# Tuning a minibinder against a Lingula glycine N-acyltransferase-like protein

The surface this binder covers is mostly helical: a hydrophobic stretch near the target's N-terminus and neighboring helices from further along the chain, bordered by arginines and glutamates. The target is the glycine N-acyltransferase-like protein of Lingula unguis, and the binder is a 66-residue helical miniprotein.

Target sequence: MMCTCSVRALIRFLIYMSMSVSKSSVDKSLHQVGTANPLNQLELTQLLEHLEKDMPRSLYMIASIQSSQKNSKFSSLFYTDNWPSFSVVISKPEETKSEVHINYYLVYFQSGKEAKGLEFLRKNDFIDWSQNFLLVCPSPLYQYIGEVASEHGGKLDEDNEAQCHILYVNDEGSIPKMAIPDSFKEGVLSAEHSHQVNSEWKYGGTERKRTYIQSLIENFPTVALFTAQGQCIAYMIANEHGGMGMLHVTPEHRGKGCAKYVITTLAKKHVQVGHYPYLYIETDNEASLLLHLKCGFHLVENFQIKFVPYIGHRSLHP

Starting binder: SEPPTEDELRQLQAFIATATIAKLKIAIYMTEQFLANTPKTKKTKKDRDKAEQILADVKAQLAKLQ

The predicted pose of the binder on its target:
Amino acid sequence: MMCTCSVRALIRFLIYMSMSVSKSSVDKSLHQVGTANPLNQLELTQLLEHLEKDMPRSLYMIASIQSSQKNSKFSSLFYTDNWPSFSVVISKPEETKSEVHINYYLVYFQSGKEAKGLEFLRKNDFIDWSQNFLLVCPSPLYQYIGEVASEHGGKLDEDNEAQCHILYVNDEGSIPKMAIPDSFKEGVLSAEHSHQVNSEWKYGGTERKRTYIQSLIENFPTVALFTAQGQCIAYMIANEHGGMGMLHVTPEHRGKGCAKYVITTLAKKHVQVGHYPYLYIETDNEASLLLHLKCGFHLVENFQIKFVPYIGHRSLHP
Amino acid sequence: SEPPTEDELRQLQAFIATATIAKLKIAIYMTEQFLANTPKTKKTKKDRDKAEQILADVKAQLAKLQ
């Protein structure tokens, strides 16, 4: 194991964390500069090999890279603090390629190198703190990033945060075989179903969200169940980060195995293209957790992801 | 690897005594990650013992503030 952090290095990080960084004392000429350009396709292939060694904690970054490589309309840019040796991977959308995206920073720290990765984020202006974005990072570390944000005049919007488990399938044999429940028919969603999904999704409800959902339906796998009359009564959608989400069963059709059917069927679609089926479940949603465990998913132990909106200083002080 | 200096140990104690709840929680996490990633060997015993001491001190301070 390469983790060579000595206890002295740990102590130095804790001391550094206590230090106040004033704007007048920050000299950009002394800051570590990450990779000048995003990683290219060869480097991304090499990064995926490194990330596999940190499974299952690396899963969400692996999935994001794989999804970005398959769909240029939703592609992301991937940066590291150093290359080929790295401590942190930071992803953001490739804005020139996407009409429907959420401005975000997806952050992954290599196990055992969190201190070095956090020091890079604090010492460097890589994140554009003037803008609004969704921060997606390991839950134990979001408060440190929030302190960095405050040093730049912005604020994490903790009233609108979510904390999630990651669940995934590592062995397709664990996915139970399911028959279509009742007399329903399996199909896929179409663009018209974006209105239904938008109204039923916890975080939906705006026209911007509907357009995003429509783009997901048009570009990524879906599974749906329909009545003989063509009414959509259950569905699940893949997203641009290679995850699964927006699971729904209409109330009058619950208790018939519809949820398990769409979950397992969509998971198999991910396996068929060589991707890990995975998803986020909010930590207070025990029912969903138990359901996905029954579908052959496994919890990533002792690892949670925080989704937290960031309000940039330009929005706070227009 | 070299042992921490006396000055570093003094600054560590000052950190523990004055850190916010948020920084103490980060310190716990980082120390636990160090212990999880540092195998228990004769070569690492001294570092691991110090890390266990740090963890205990930080947890005690956190409990005091909560």

All structures and binding outcomes here are computed, and none has been measured. Each variant is built on and compared with the parent, meaning the best design so far.

## 1. Y29V/N37T

In the binder's second helix, Y29 hydrogen-bonds to target R57 and lies against P140 and L141, while N37 touches target C3.

The Y29V/N37T variant probably binds less strongly, so the parent stays. It has no reliable modelled pose. Valine cannot make tyrosine's hydrogen bond and covers less surface, which may matter, although N37T could also contribute.

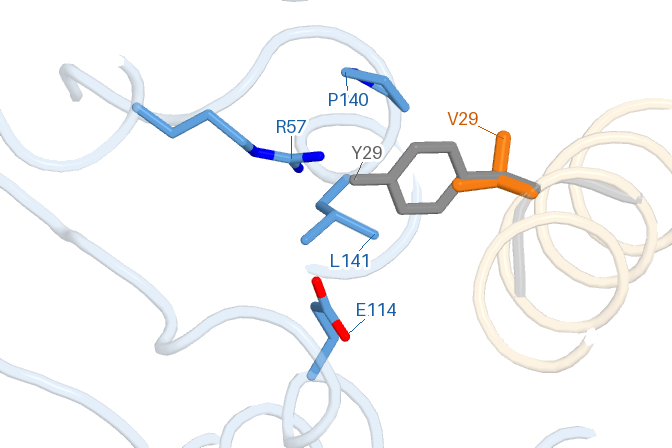
Y29V beside target R57, E114, P140 and L141, with the old side chain gray, the new one orange and target residues blue. Here and below, any dashes link polar atoms that lie close in one sampled model; only those that persist from model to model count as bonds in the text.

## 2. E8L/M30I

Binder E8, in the first helix, forms salt bridges with target R8 and R12 and touches I15. Binder M30, in the second, sits against target F13, E114 and A115.

The predicted effect is strongly favorable for binding, and E8L/M30I becomes the parent. L8 gives up the salt bridges but contacts target R8, I11, R12 and I15, while I30 keeps methionine's partners. Leucine plausibly suits the isoleucines and the arginines' nonpolar stems, and the more rigid I30 may fit its site better. Neither change can claim the gain alone.

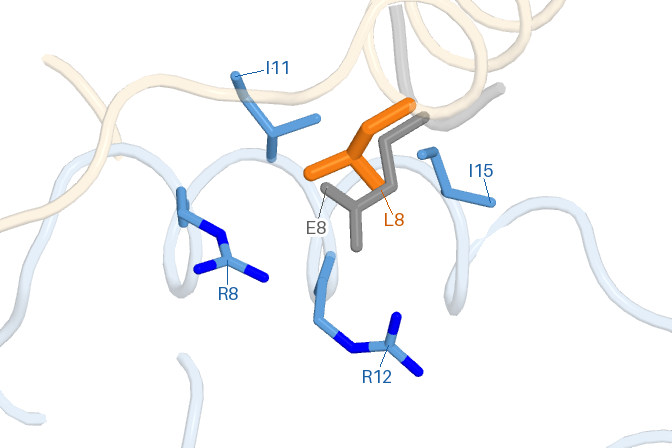
E8L with target R8, I11, R12 and I15.

## 3. K23F/D47I

Binder K23, in the second helix, pairs with target E147 and hydrogen-bonds to the M17 backbone. Binder D47, in the third, hydrogen-bonds to the backbone of target V7.

What happens to predicted binding is that it drops sharply, and both changes are discarded. The binder's placement is uncertain, but neither new side chain can form those polar links, which is a likely cost.

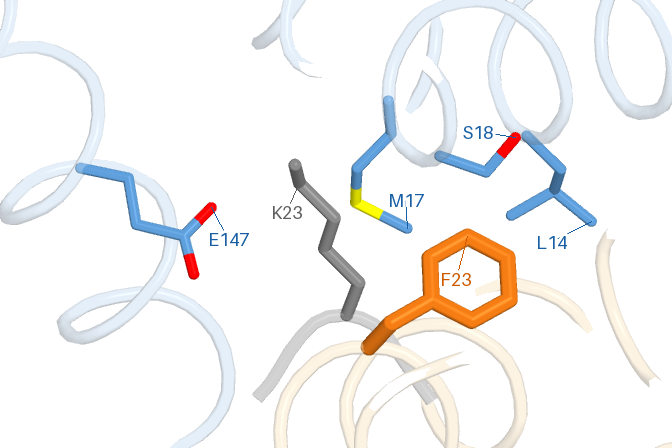
K23F near target L14, M17, S18 and E147.

## 4. L8E/Q33D

Binder L8 covers the patch around target I11 and I15. Binder Q33, in the second helix, hydrogen-bonds to target R57 and touches E114.

The L8E/Q33D variant is expected to bind far less strongly, so the parent stands. E8 regains its salt bridges but loses target I11. D33 pairs with target R57, yet also brings a negative charge close to E114. Poorer nonpolar packing and charge repulsion may together outweigh the added ion pairs.

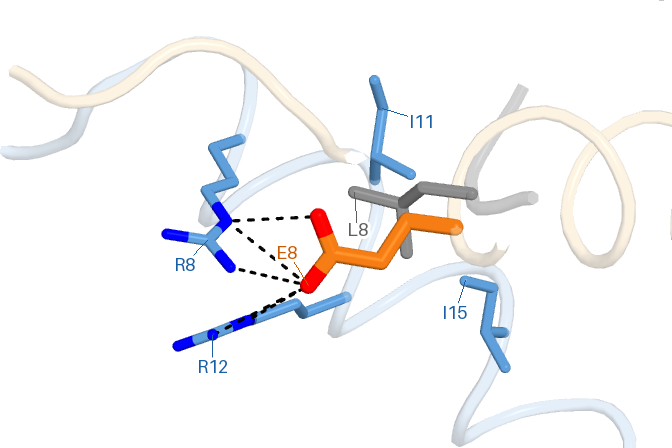
L8E with target R8, I11, R12 and I15.

## 5. I30H/N37T

Binder I30 rests on target F13, E114 and A115, and in this parent N37 touches target G112.

The computed effect is strongly unfavorable, and the pair is dropped. No dependable pose emerges. A polar imidazole may sit badly beside target F13, though the threonine's share is unknown.

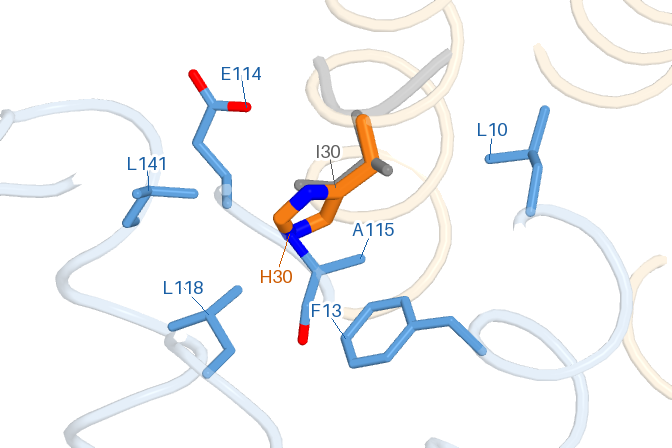
I30H among target L10, F13, E114, A115, L118 and L141.

## 6. I30M/Q33L

Binder I30, beside target F13, reverts to methionine, while leucine replaces Q33, the hydrogen-bond partner of target R57.

Predicted binding goes down steeply, leaving the parent in place. With no trustworthy pose, I can only suggest that leucine leaves target R57 and E114 without a polar neighbor, or that methionine fits less well than isoleucine.

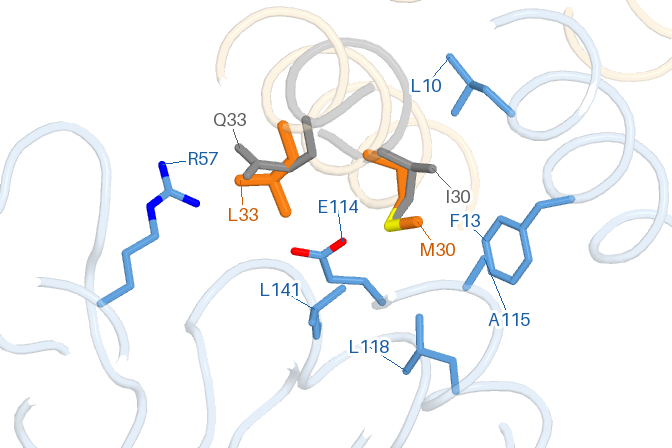
I30M/Q33L with target residues including F13, R57, E114 and A115.

## 7. F15D/A27Q

Binder F15, in the first helix, lies on target L14 and M17. Binder A27, in the second, only grazes the same pair.

The F15D/A27Q variant is predicted to bind much less strongly and is not kept. Its contacts cannot be assigned with confidence. Aspartate would put a charge against nonpolar surface, and glutamine may be too large for alanine's space.

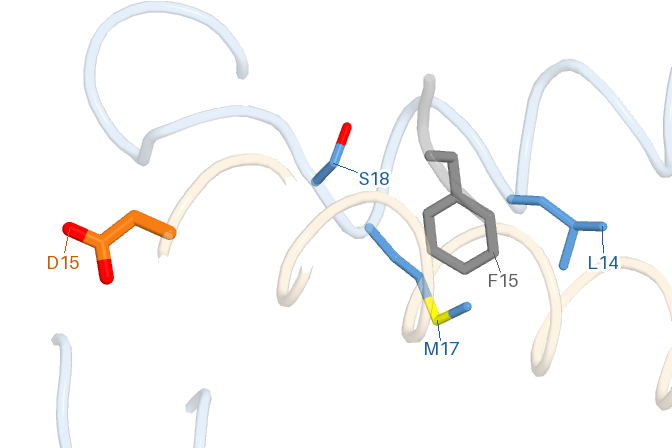
F15D beside target L14, M17 and S18.

## 8. P3Y/F34V

Binder P3, in the N-terminal loop, brushes target R8. Binder F34, in the second helix, covers target C5, S6, V7 and L10.

The modelled effect is roughly neutral for binding, so the parent is retained. Y3 stays peripheral, V34 only skims target S6 and G112, and binder E2 loses its salt bridge to target R8. The contacts do not explain why these losses cost so little.

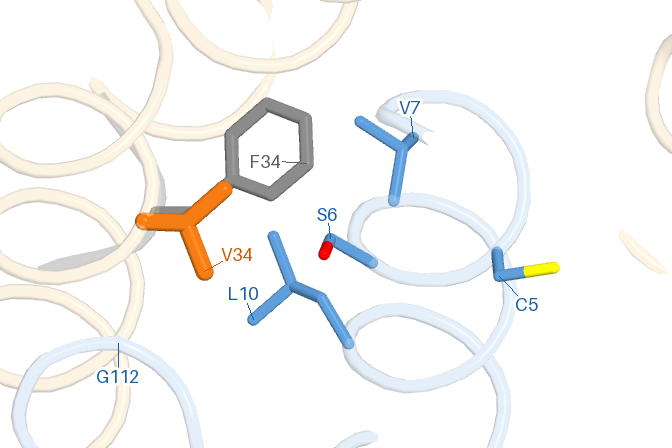
F34V with target C5, S6, V7, L10 and G112.

## 9. E2M/K23I

Both changes replace charged binder residues: E2 pairs with target R8, and K23 with target E147.

What happens to computed binding is that it falls a long way, and the parent stays. There is no convincing pose. Since variant 8 loses the E2 salt bridge with little effect, I suspect the lysine matters more, but this pair does not isolate it.

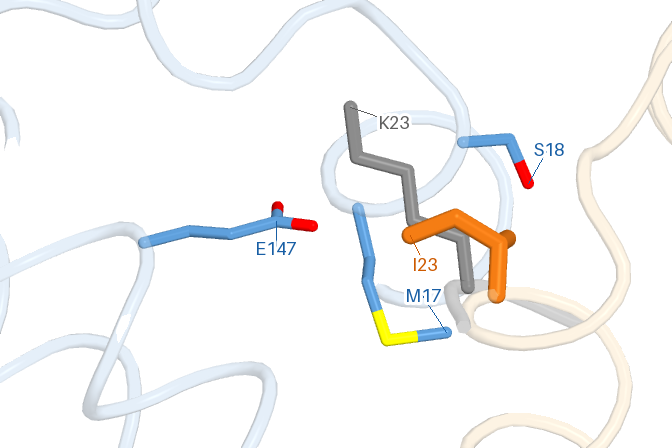
K23I near target M17, S18 and E147.

## 10. I30A/Q33D

Binder I30 contacts target F13, E114 and A115. One helical turn along, Q33 reaches target R57 and E114.

The I30A/Q33D variant probably binds far less strongly and is set aside. Its position on the target is unresolved. Alanine could leave a gap, and aspartate may again repel target E114.

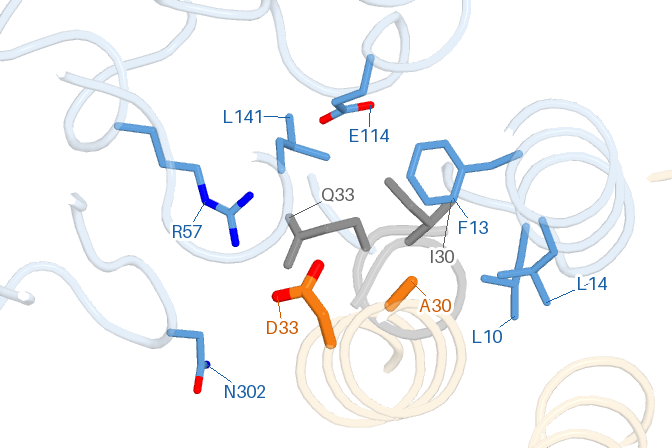
I30A/Q33D with target residues including L10, F13, R57 and E114.

## 11. F15W/I26F

Binder F15 touches target L14 and M17, while I26, in the second helix, touches target M17 and Y144.

Enlarging both is predicted to be strongly unfavorable, so neither change carries forward. The model offers no secure placement. Two bigger aromatic side chains may crowd the space around target M17.

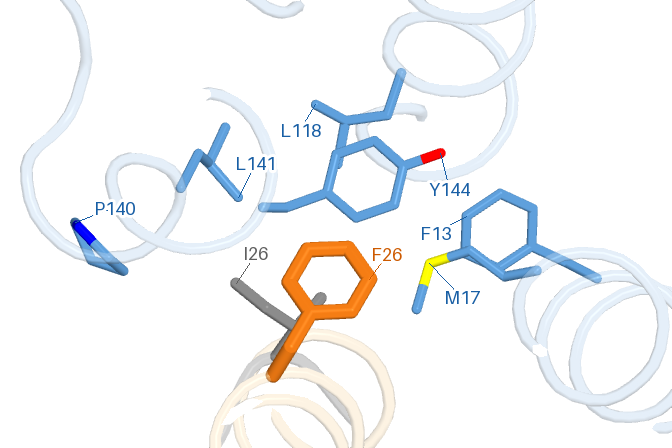
I26F among target F13, M17, L118, P140, L141 and Y144.

## 12. I30L/N37D

Binder I30, against target F13, E114 and A115, becomes its isomer leucine. N37, against target G112, becomes an acid.

Expected binding goes down sharply, and the parent holds. The pose is too uncertain to read. The site may prefer isoleucine's branching, or D37 may be unwelcome near the stretch carrying target E114.

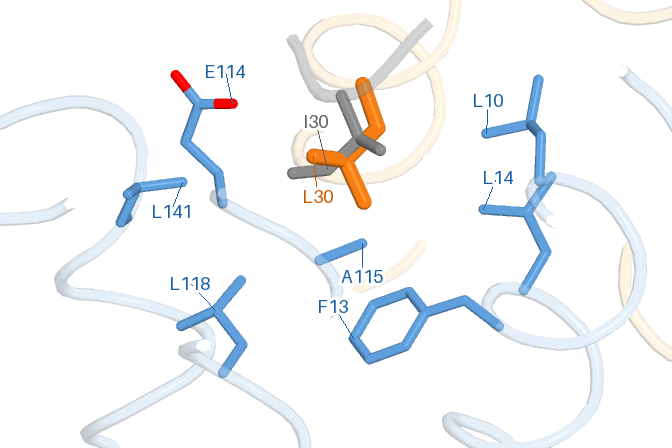
I30L with target residues including F13, E114, A115 and L118.

## 13. I30M/K50L

Binder I30, next to target F13, again reverts to methionine. This time its companion change is at K50, which leans on target V7 from the third helix.

The I30M/K50L variant is expected to bind much less strongly and is discarded. Both new residues keep the old partners, and binder A27 gains contact with target L14, so the contacts do not explain the loss. A preference for isoleucine at position 30 would fit, but K50L could also be responsible.

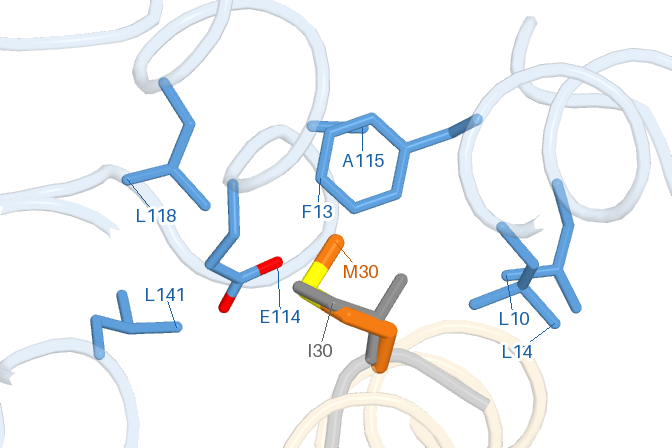
I30M with target residues including F13, L14, E114 and A115.

## 14. L8R/K23R

Binder L8 lies across target R8, I11, R12 and I15, and K23 links to target E147 and the M17 backbone.

The predicted effect is unfavorable for binding, and the parent is unchanged. The binder's new R8 loses leucine's packing and sits near the target's own R8. Binder R23 keeps lysine's links but approaches target R122. Repulsion at either site could contribute, as could binder P4 losing contact with target V7 and I11.

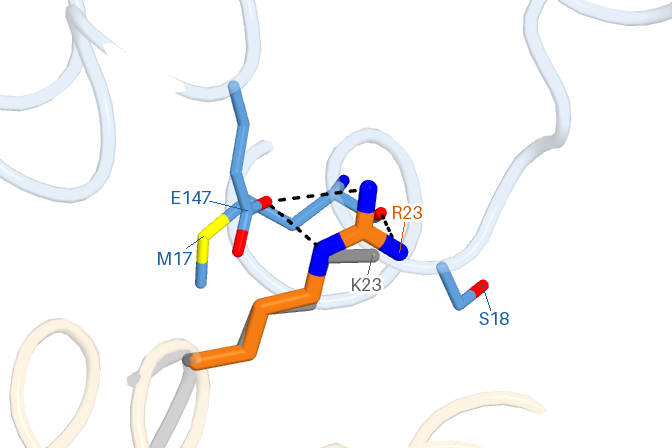
K23R near target M17, S18 and E147.

## 15. I26M/Q33R

Binder I26 contacts target M17 and Y144, while Q33 hydrogen-bonds to target R57 and touches E114.

What happens to predicted binding is that it goes up, and I26M/Q33R becomes the parent. M26 reaches target L118, L141 and Y144. R33 forms a salt bridge with target E114 and a hydrogen bond with S111, despite lying near the positive R57. Elsewhere, binder T20 gains a hydrogen bond to target E147, while K23 loses its bond to the target M17 backbone. Flexible methionine may settle better into the nonpolar surface, and arginine may complement E114, but their contributions cannot be separated.

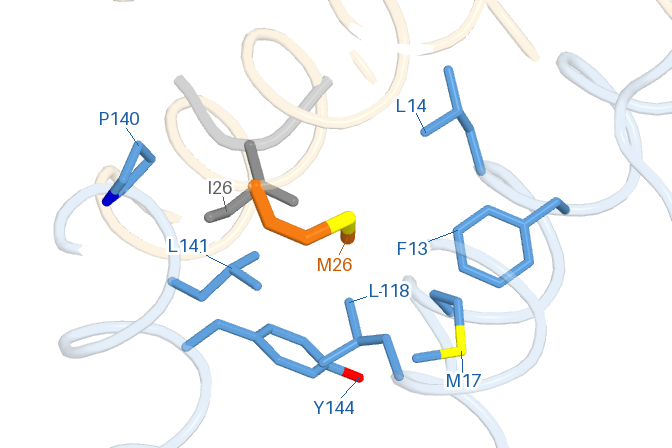
I26M with target residues including M17, L118, L141 and Y144.

## What this target wants from a binder

The best design is variant 15, which carries E8L/I26M/M30I/Q33R relative to the start. It is predicted to bind far better than the starting binder, with a confidently modelled interface.

Final binder: SEPPTEDLLRQLQAFIATATIAKLKMAIYITERFLANTPKTKKTKKDRDKAEQILADVKAQLAKLQ

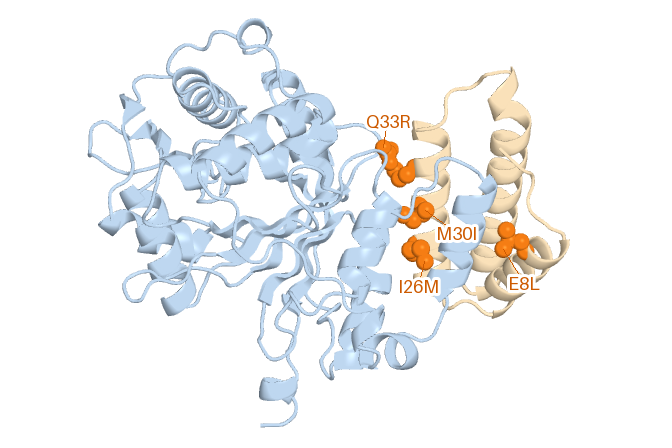
The final complex, with the target pale blue, the binder pale orange and the side chains that differ from the start as orange spheres.

Changes always come in pairs here, so preferences at single positions are inferences. The predictions favor nonpolar binder side chains of particular shapes: leucine at 8 over target I11 and I15, methionine at 26 toward target L118, L141 and Y144, and isoleucine at 30 against target F13. Every variant that replaces I30 fares far worse, even with leucine or methionine.

Around that core, they favor lysine at 23 for target E147 and arginine at 33 for target E114 and S111. They also support keeping the binder's aromatic F15 and Y29, whereas P3 and F34 look more tolerant.

The predictions argue against a charge at binder position 8, a hydrophobic residue at 23, aspartate or leucine at 33, and extra aromatic bulk at 15 and 26 together.